Target, Zinicin-like metallopeptidase from Actinomycetes: MARSRSQRFDALVLEALEPIEQRWHAELTQLDVAVDEVPEVTTTAAEKVVWDDDVVVDANVPLARLVPAGVDRRGLPTRARIVLYRRPLEARARDGTDMADLLHDVLIEQVATYLGLDPDVIEGQ
Starting design, a nanobody: QVQLQESGGGLVQAGGSLRLSCAASGRTRRISTMGWYRQAPGKERELVATITSDGSTNYADSVRGRFTIARDNAKNTVYLQMNSLNPEDTAVYYCNAKKELPLSGKTRDYWGQGTQVTVSS

Folding the sequences together gives this model.
Amino acid sequence: MARSRSQRFDALVLEALEPIEQRWHAELTQLDVAVDEVPEVTTTAAEKVVWDDDVVVDANVPLARLVPAGVDRRGLPTRARIVLYRRPLEARARDGTDMADLLHDVLIEQVATYLGLDPDVIEGQ
Amino acid sequence: QVQLQESGGGLVQAGGSLRLSCAASGRTRRISTMGWYRQAPGKERELVATITSDGSTNYADSVRGRFTIARDNAKNTVYLQMNSLNPEDTAVYYCNAKKELPLSGKTRDYWGQGTQVTVSS
Repeated sequence: MARSRSQRFDALVLEALEPIEQRWHAELTQLDVAVDEVPEVTTTAAEKVVWDDDVVVDANVPLARLVPAGVDRRGLPTRARIVLYRRPLEARARDGTDMADLLHDVLIEQVATYLGLDPDVIEGQ
Repeated sequence: QVQLQESGGGLVQAGGSLRLSCAASGRTRRISTMGWYRQAPGKERELVATITSDGSTNYADSVRGRFTIARDNAKNTVYLQMNSLNPEDTAVYYCNAKKELPLSGKTRDYWGQGTQVTVSS
């Protein structure tokens, strides 16, 4: 019985995030995690892709982005968000176990950036 | 998390040999370098040998020619063959694995609990 790729991916994200949330839950209450299919691309030429500074990349393809808290187009406050890009992440992983490892490491780096801490501190060993 | 389990330590007479093993388990993706360090009483931990995933090795001068490091990438296991042991090799030997973060390329170090090697005269 097959779930959609999106449903399976979301489950893996939740699994990868759980140990980080358990350790850091008080510090992460104002941080959301979201999934998009592909990153937004800004470019001045077809072969020169310029990514936003807050975009996390692997092999020049963004895997995730930390969007800071701010306001939306209506002036309402927004929470900070880690945005995971499903298609690039799926392209990097060989199988579900490898995907879980990759997601955990990406989330460690993004949470470290959000909190202003070293990734080693976030994981705790 | 990466867990490292050393084995193979013990007591051996000078001139003898030991083979240490260290198996990595857990989130072992992107382990780039594995190696052995040692710490004798009253001294700081020092490098003994390292090996990269593509097989490049590095040895401390004090062990070159006597120790050989090898790696089985399929098992995420590193070995240290220690020959011609002398009392100055007595130490706790620690396994190390370096894992690269996917985005920054920064490395995280993982350490084993250590295994005692004692070389008697």
Every structure and every outcome below is computed rather than measured: a model's judgement of the interface, not a laboratory assay, decides whether a change counts as helpful or harmful.

## Mutant 1: Leu101

What happens to the starting design when p.Leu101Arg places a long, positively charged side chain in CDR3? (Residues are counted straight along each chain.)

Prediction: This substitution is expected to reduce affinity greatly. In the starting design, Leu101 packs against Glu109 and Pro119 of the target. The mutant has no reliably placed interface, so its new contacts cannot be read. Arginine's charge should suit Glu109, so the contacts do not explain the loss. The starting design remains the best design so far.

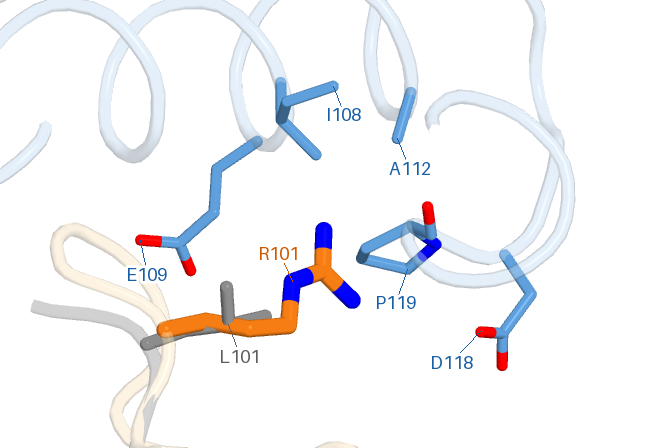
Close-up of p.Leu101Arg laid onto the earlier pose, with the old side chain gray, the new one orange and target residues, including Glu109 and Pro119, blue. In every panel, a dashed line is a polar contact in that particular model; some don't hold up in repeat predictions, and the text doesn't count them.

## Mutant 2: Arg29

How does the starting design respond to p.Arg29Asp, which reverses the charge of a CDR1 side chain?

Prediction: Predicted binding is much weaker. Arg29 packs on the target's Asp98 and Asp101 and forms a salt bridge with Asp98. Aspartate probably repels these acidic residues, though the mutant's own pose is too uncertain to show it. The substitution is not kept.

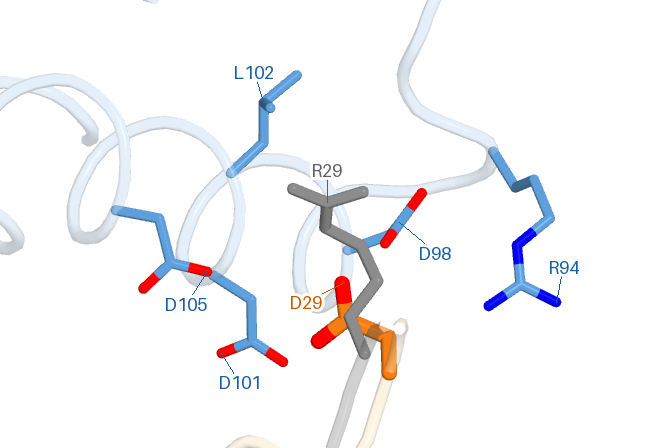
Close-up of p.Arg29Asp laid onto the earlier pose, with target residues Asp98 and Asp101 among those drawn.

## Mutant 3: Leu101 and Leu103

Can two CDR3 leucines be exchanged together, as p.Leu101Lys + p.Leu103Tyr?

Prediction: The pair is predicted to be strongly deleterious. Leu101 packs on target Glu109 and Pro119. Leu103 packs on Val56, Val57, Leu63, Val106 and Glu109, and its backbone hydrogen-bonds to Glu109. No dependable pose shows what replaces these contacts. Tyrosine's larger, more polar side chain may fit poorly among the target's hydrophobic residues, but the two effects cannot be separated. The best design so far is unchanged.

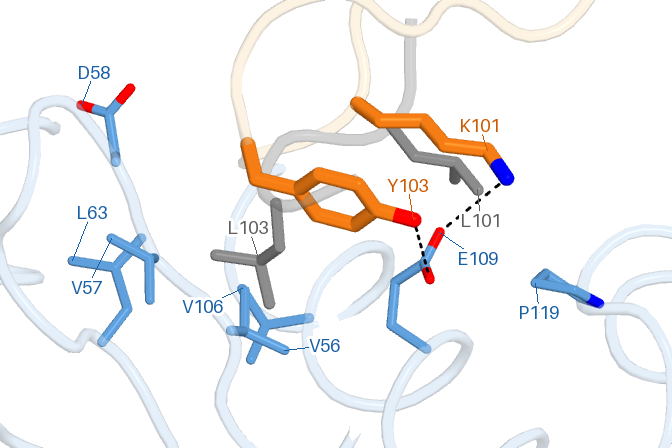
Close-up of p.Leu101Lys + p.Leu103Tyr, with target residues Val56, Val57, Leu63, Val106, Glu109 and Pro119 among those drawn.

## Mutant 4: Ser104

What does p.Ser104Asn, a swap between two polar side chains in CDR3, do to the starting design?

Prediction: It is predicted to be roughly neutral. Ser104 hydrogen-bonds to the target's Glu109 through both backbone and side chain. Asn104 instead packs on Asp58, with a backbone hydrogen bond to it, and its side chain hydrogen-bonds to the backbone of Ala59. Elsewhere, the binder's Lys106 and Arg108 gain salt bridges with Glu109, while Leu101 loses its packing on Glu109 and Pro119. These gains and losses may offset each other. Without an improvement, Ser104 stays.

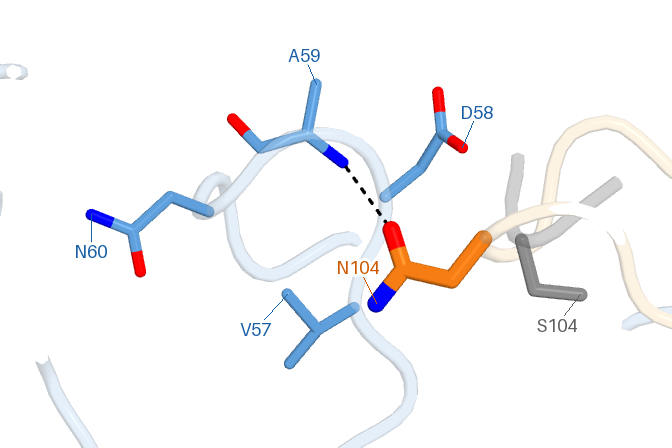
Close-up of p.Ser104Asn, with the old binder laid onto the new pose and target residues Val57, Asp58, Ala59 and Asn60 drawn.

## Mutant 5: Leu103

How well does p.Leu103His, a more polar side chain in CDR3, serve the starting design?

Prediction: The substitution is predicted to impair binding severely. Leu103 sits against target residues Val56, Val57, Leu63, Val106 and Glu109, and its backbone hydrogen-bonds to Glu109. Histidine is probably too polar for this largely hydrophobic setting, although its modelled position is not trustworthy. Leu103 is retained.

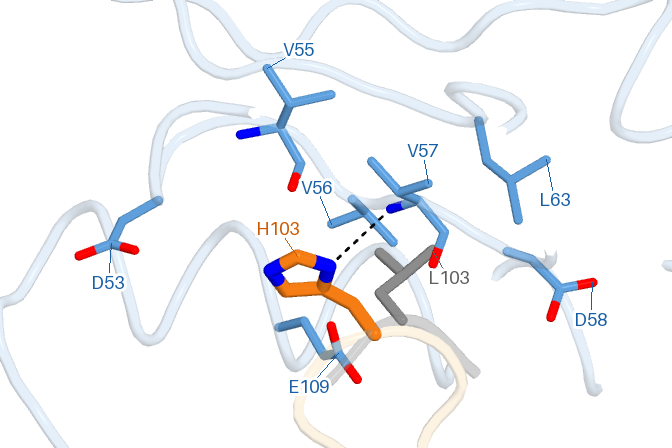
Close-up of p.Leu103His, with target residues Val56, Val57, Leu63 and Glu109 among those drawn.

## Mutant 6: Arg108

Does it matter which positively charged residue fills position 108 in CDR3, as tested by p.Arg108Lys?

Prediction: Yes; the substitution is expected to enhance affinity. Arg108 forms salt bridges with the target's Asp105 and Glu123 and packs on Asp120 and Glu123. Lys108 bridges Asp120 and Glu123 instead, and packs on Glu123. The positive charge still faces acidic residues, but the contacts alone do not show why lysine is preferred. Lys108 is carried forward in the best design so far.

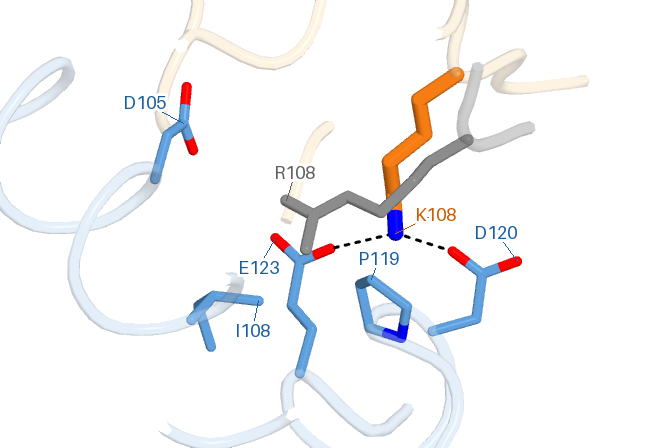
Close-up of p.Arg108Lys, with target residues Asp105, Ile108, Pro119, Asp120 and Glu123 drawn.

## Mutant 7: Glu100 and Leu101

With Lys108 in place, what do two neighbouring CDR3 changes, p.Glu100Pro + p.Leu101Arg, do together?

Prediction: Together they are predicted to improve binding. Neither Glu100 nor Pro100 has a steady target contact. Arg101 keeps leucine's packing on the target's Glu109 and Pro119 and adds salt bridges with Asp120 and Glu123, a plausible source of the gain. Lys108 loses its bridge to Glu123 but now packs on Asp120. Arg101 failed alone in the starting design, yet proline and Lys108 both differ here, so neither new substitution earns separate credit. Both are carried forward.

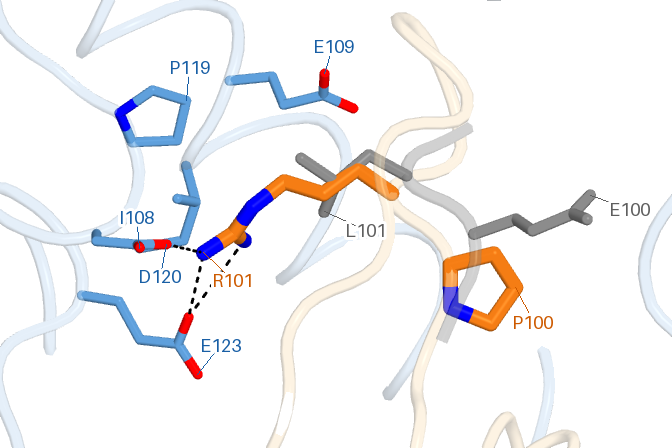
Close-up of p.Glu100Pro + p.Leu101Arg, with target residues Ile108, Glu109, Pro119, Asp120 and Glu123 drawn.

## Mutant 8: Arg29 and Lys108

What follows when CDR1 and CDR3 change together, as p.Arg29Ala + p.Lys108Arg?

Prediction: Predicted binding becomes far weaker. In the best design so far, Arg29 forms a salt bridge with the target's Asp95, packs on Thr97, Asp98 and Asp101, and makes backbone hydrogen bonds to Arg94 and Asp101. Lys108 packs on and bridges Asp120. The mutant lacks a clear pose, and the pairing hides which change does the harm. Both original residues stay.

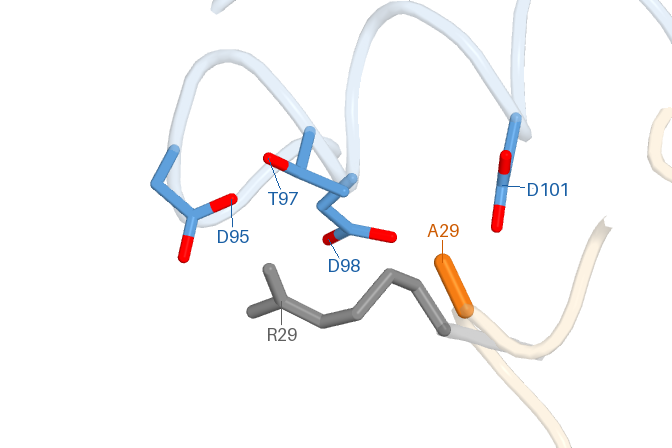
Close-up of p.Arg29Ala laid onto the earlier pose, with target residues Asp95, Thr97, Asp98 and Asp101 drawn.

## Mutant 9: Arg29 and Pro102

How does the best design so far take p.Arg29His in CDR1 + p.Pro102Val in CDR3?

Prediction: This pair is expected to reduce affinity sharply. His29 still packs on the target's Thr97, Asp98 and Asp101, but the salt bridge with Asp95 is gone. Val102 keeps packing on Leu102 and Asp105, loses Val106, and gains a backbone hydrogen bond to Asp105. Nearby, the binder's Arg27 loses its salt bridge with Asp101. That lost charge pairing may contribute, but neither substitution can be blamed alone. Neither is kept.

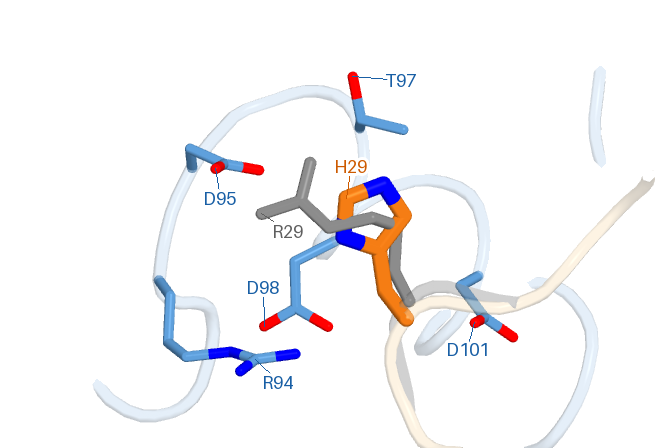
Close-up of p.Arg29His, with target residues Arg94, Asp95, Thr97, Asp98 and Asp101 drawn.

## Mutant 10: Leu103

What does p.Leu103His do now that CDR3 carries Pro100, Arg101 and Lys108?

Prediction: It is predicted to be strongly deleterious. Leu103 packs on the target's Leu63, Val106, Glu109 and Gln110, with a backbone hydrogen bond to Glu109. His103 gives these up; its side chain hydrogen-bonds to the backbone of Val55 and Val57 and packs on Val56. The new polar contacts apparently do not repay the lost packing. Leu103 stays.

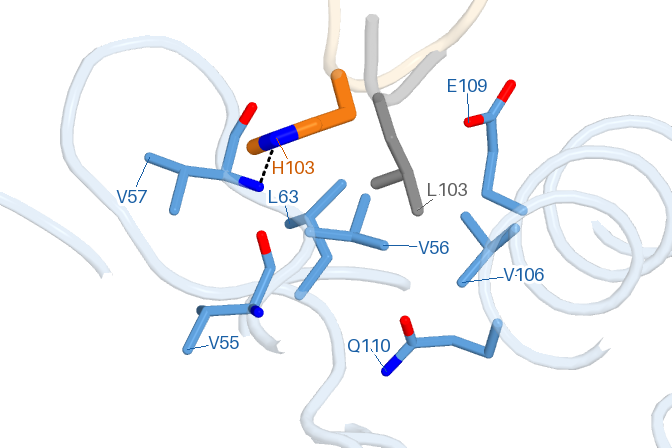
Close-up of p.Leu103His, with target residues Val55, Val56, Val57, Leu63, Val106, Glu109 and Gln110 drawn.

## Mutant 11: Tyr110

How much does one hydroxyl group count in CDR3, as probed by p.Tyr110Phe?

Prediction: Its removal is predicted to impair binding, plainly but not drastically. Tyr110 hydrogen-bonds to the target's Glu123; Phe110 keeps the aromatic ring but has no steady target contact. The missing hydroxyl likely matters, though CDR1 also loses two contacts: Thr28's backbone bond to Asp101 and Arg30's packing on Asp98. Tyr110 is retained.

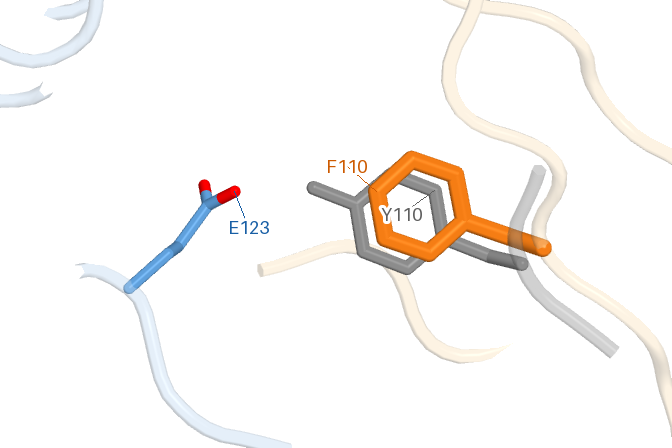
Close-up of p.Tyr110Phe, with target residue Glu123 drawn.

## Mutant 12: Ser104

Can position 104 in CDR3 hold a large, charged side chain, as in p.Ser104Arg?

Prediction: The mutant's predicted binding is much weaker. Ser104 hydrogen-bonds to the target's Glu109 through its backbone and side chain. Arginine's charge could suit Glu109, so its much greater size may be the problem, but no sound pose confirms this. Ser104 remains.

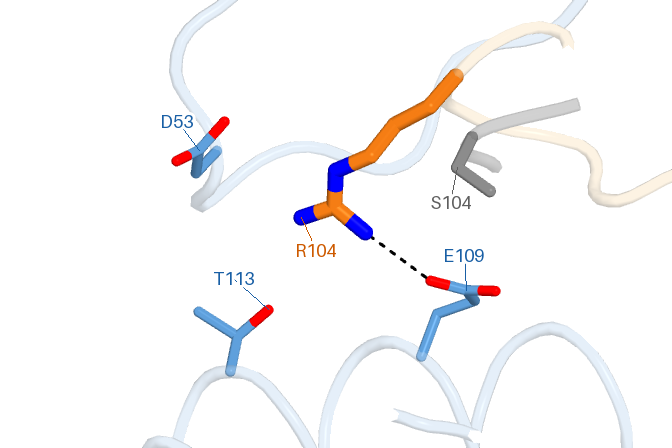
Close-up of p.Ser104Arg, with target residues Asp53, Glu109 and Thr113 drawn.

## Mutant 13: Arg101

What if CDR3 trades charge for a shorter, neutral polar group through p.Arg101Asn?

Prediction: A large loss of affinity is expected. Arg101 packs on the target's Glu109 and Pro119 and forms salt bridges with Asp120 and Glu123. Asparagine has no charge with which to form those bridges, a likely reason for the loss, though its pose is unsettled. Arg101 stays in the best design so far.

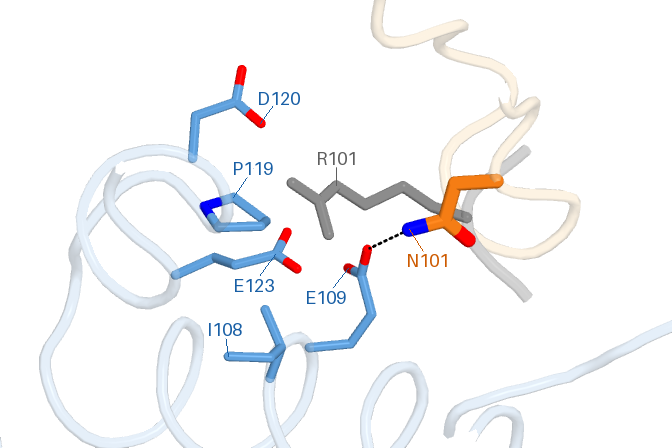
Close-up of p.Arg101Asn, with target residues Ile108, Glu109, Pro119, Asp120 and Glu123 drawn.

## Mutant 14: Arg30 and Lys108

What is the combined effect of p.Arg30Met in CDR1 + p.Lys108Arg in CDR3?

Prediction: Together they are predicted to be highly deleterious. Arg30 bridges the target's Asp98 and packs on Asp98, Asp101 and Leu102, despite lying near the like-charged Arg94. Lys108 packs on and bridges Asp120. Methionine cannot replace Arg30's charge, which may hurt, but the joint test assigns no blame and yields no firm pose. Both substitutions are dropped.

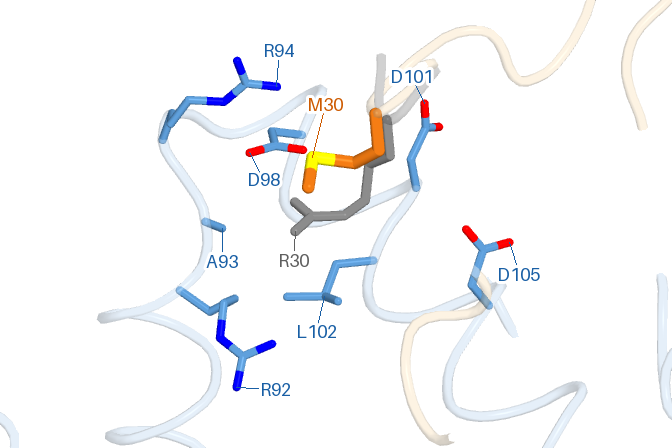
Close-up of p.Arg30Met laid onto the earlier pose, with target residues Arg94, Asp98, Asp101 and Leu102 among those drawn.

## Mutant 15: Arg101 and Tyr110

How does CDR3 fare with p.Arg101Lys + p.Tyr110Asn?

Prediction: The pair is predicted to impair binding severely. Arg101 packs on the target's Glu109 and Pro119 and bridges Asp120 and Glu123, while Tyr110 hydrogen-bonds to Glu123. Lysine preserves the charge and asparagine is polar, so the old contacts give no simple explanation, and the new ones are unresolved. The best design so far keeps Arg101 and Tyr110.

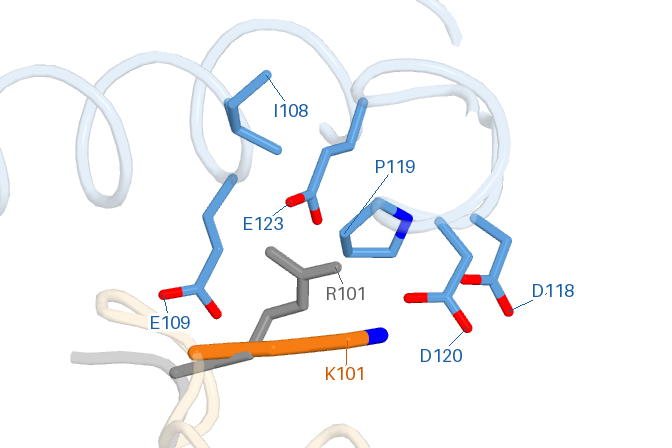
Close-up of p.Arg101Lys laid onto the earlier pose, with target residues Glu109, Pro119, Asp120 and Glu123 among those drawn.

## Mutant 16: Arg101

Can a broad aromatic side chain take over in CDR3 through p.Arg101Trp?

Prediction: The substitution is expected to reduce affinity greatly. Trp101 packs on the target's Asp105, Ile108, Glu109 and Pro119, so it gains packing, but arginine's salt bridges with Asp120 and Glu123 disappear. Packing without charge seems a poor exchange beside these acids. Arg101 is kept.

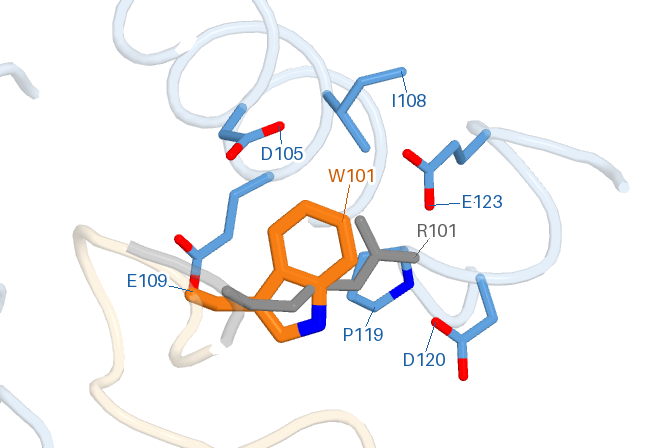
Close-up of p.Arg101Trp, with target residues Asp105, Ile108, Glu109, Pro119, Asp120 and Glu123 drawn.

## Mutant 17: Arg29

What does p.Arg29Ser, a small polar replacement in CDR1, do to the best design so far?

Prediction: It is predicted to be beneficial. Arg29's salt bridge with the target's Asp95 and its packing on Thr97 and Asp101 are lost. Ser29 keeps the backbone hydrogen bonds to Arg94 and Asp101, packs on Asp98, and hydrogen-bonds to Asp98 and Asp101. A small polar group seems to suit these acidic neighbours. Ser29 joins the best design so far.

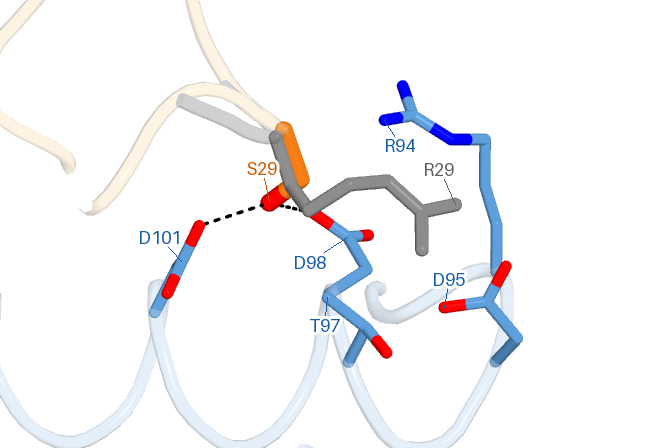
Close-up of p.Arg29Ser, with target residues Arg94, Asp95, Thr97, Asp98 and Asp101 drawn.

The overall best design carries p.Arg29Ser + p.Glu100Pro + p.Leu101Arg + p.Arg108Lys, and its predicted binding is far stronger than the starting design's: QVQLQESGGGLVQAGGSLRLSCAASGRTSRISTMGWYRQAPGKERELVATITSDGSTNYADSVRGRFTIARDNAKNTVYLQMNSLNPEDTAVYYCNAKKPRPLSGKTKDYWGQGTQVTVSS

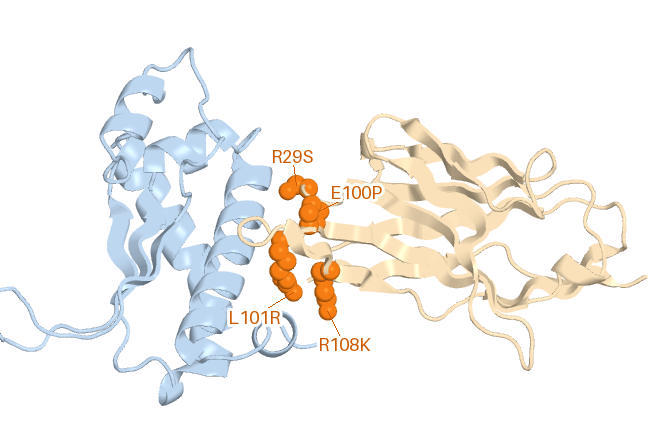
The whole final complex, with the target pale blue, the binder pale orange and the side chains that differ from the start shown as orange spheres.

## What this target wants from a binder

The predictions favor a binder that meets an acidic surface with well-placed positive charge and sets one hydrophobic side chain among the target's hydrophobic residues. In CDR3, Leu103 fills that hydrophobic role beside Leu63 and Val106; histidine fails there twice, and tyrosine fails in a paired test. Arg101 reaches Asp120 and Glu123 while packing on Glu109 and Pro119. Asparagine and tryptophan are poor substitutes, but arginine helps only in the company of Pro100 and Lys108. At position 108, lysine is favored over arginine in the one direct comparison.

Tyr110 should keep its hydroxyl near Glu123. Position 104 suits a small polar residue: serine works, asparagine is about equal, and arginine is strongly disfavored.

In CDR1, Ser29 is favored beside Asp98 and Asp101, and aspartate is to be avoided. Alanine and histidine remain unresolved there because each was tested with another change. Arg27 and Arg30 form salt bridges with Asp101 and Asp98, and Lys99 in CDR3 bridges Asp105, so keeping these charges is sensible, though no substitution tests any of them alone.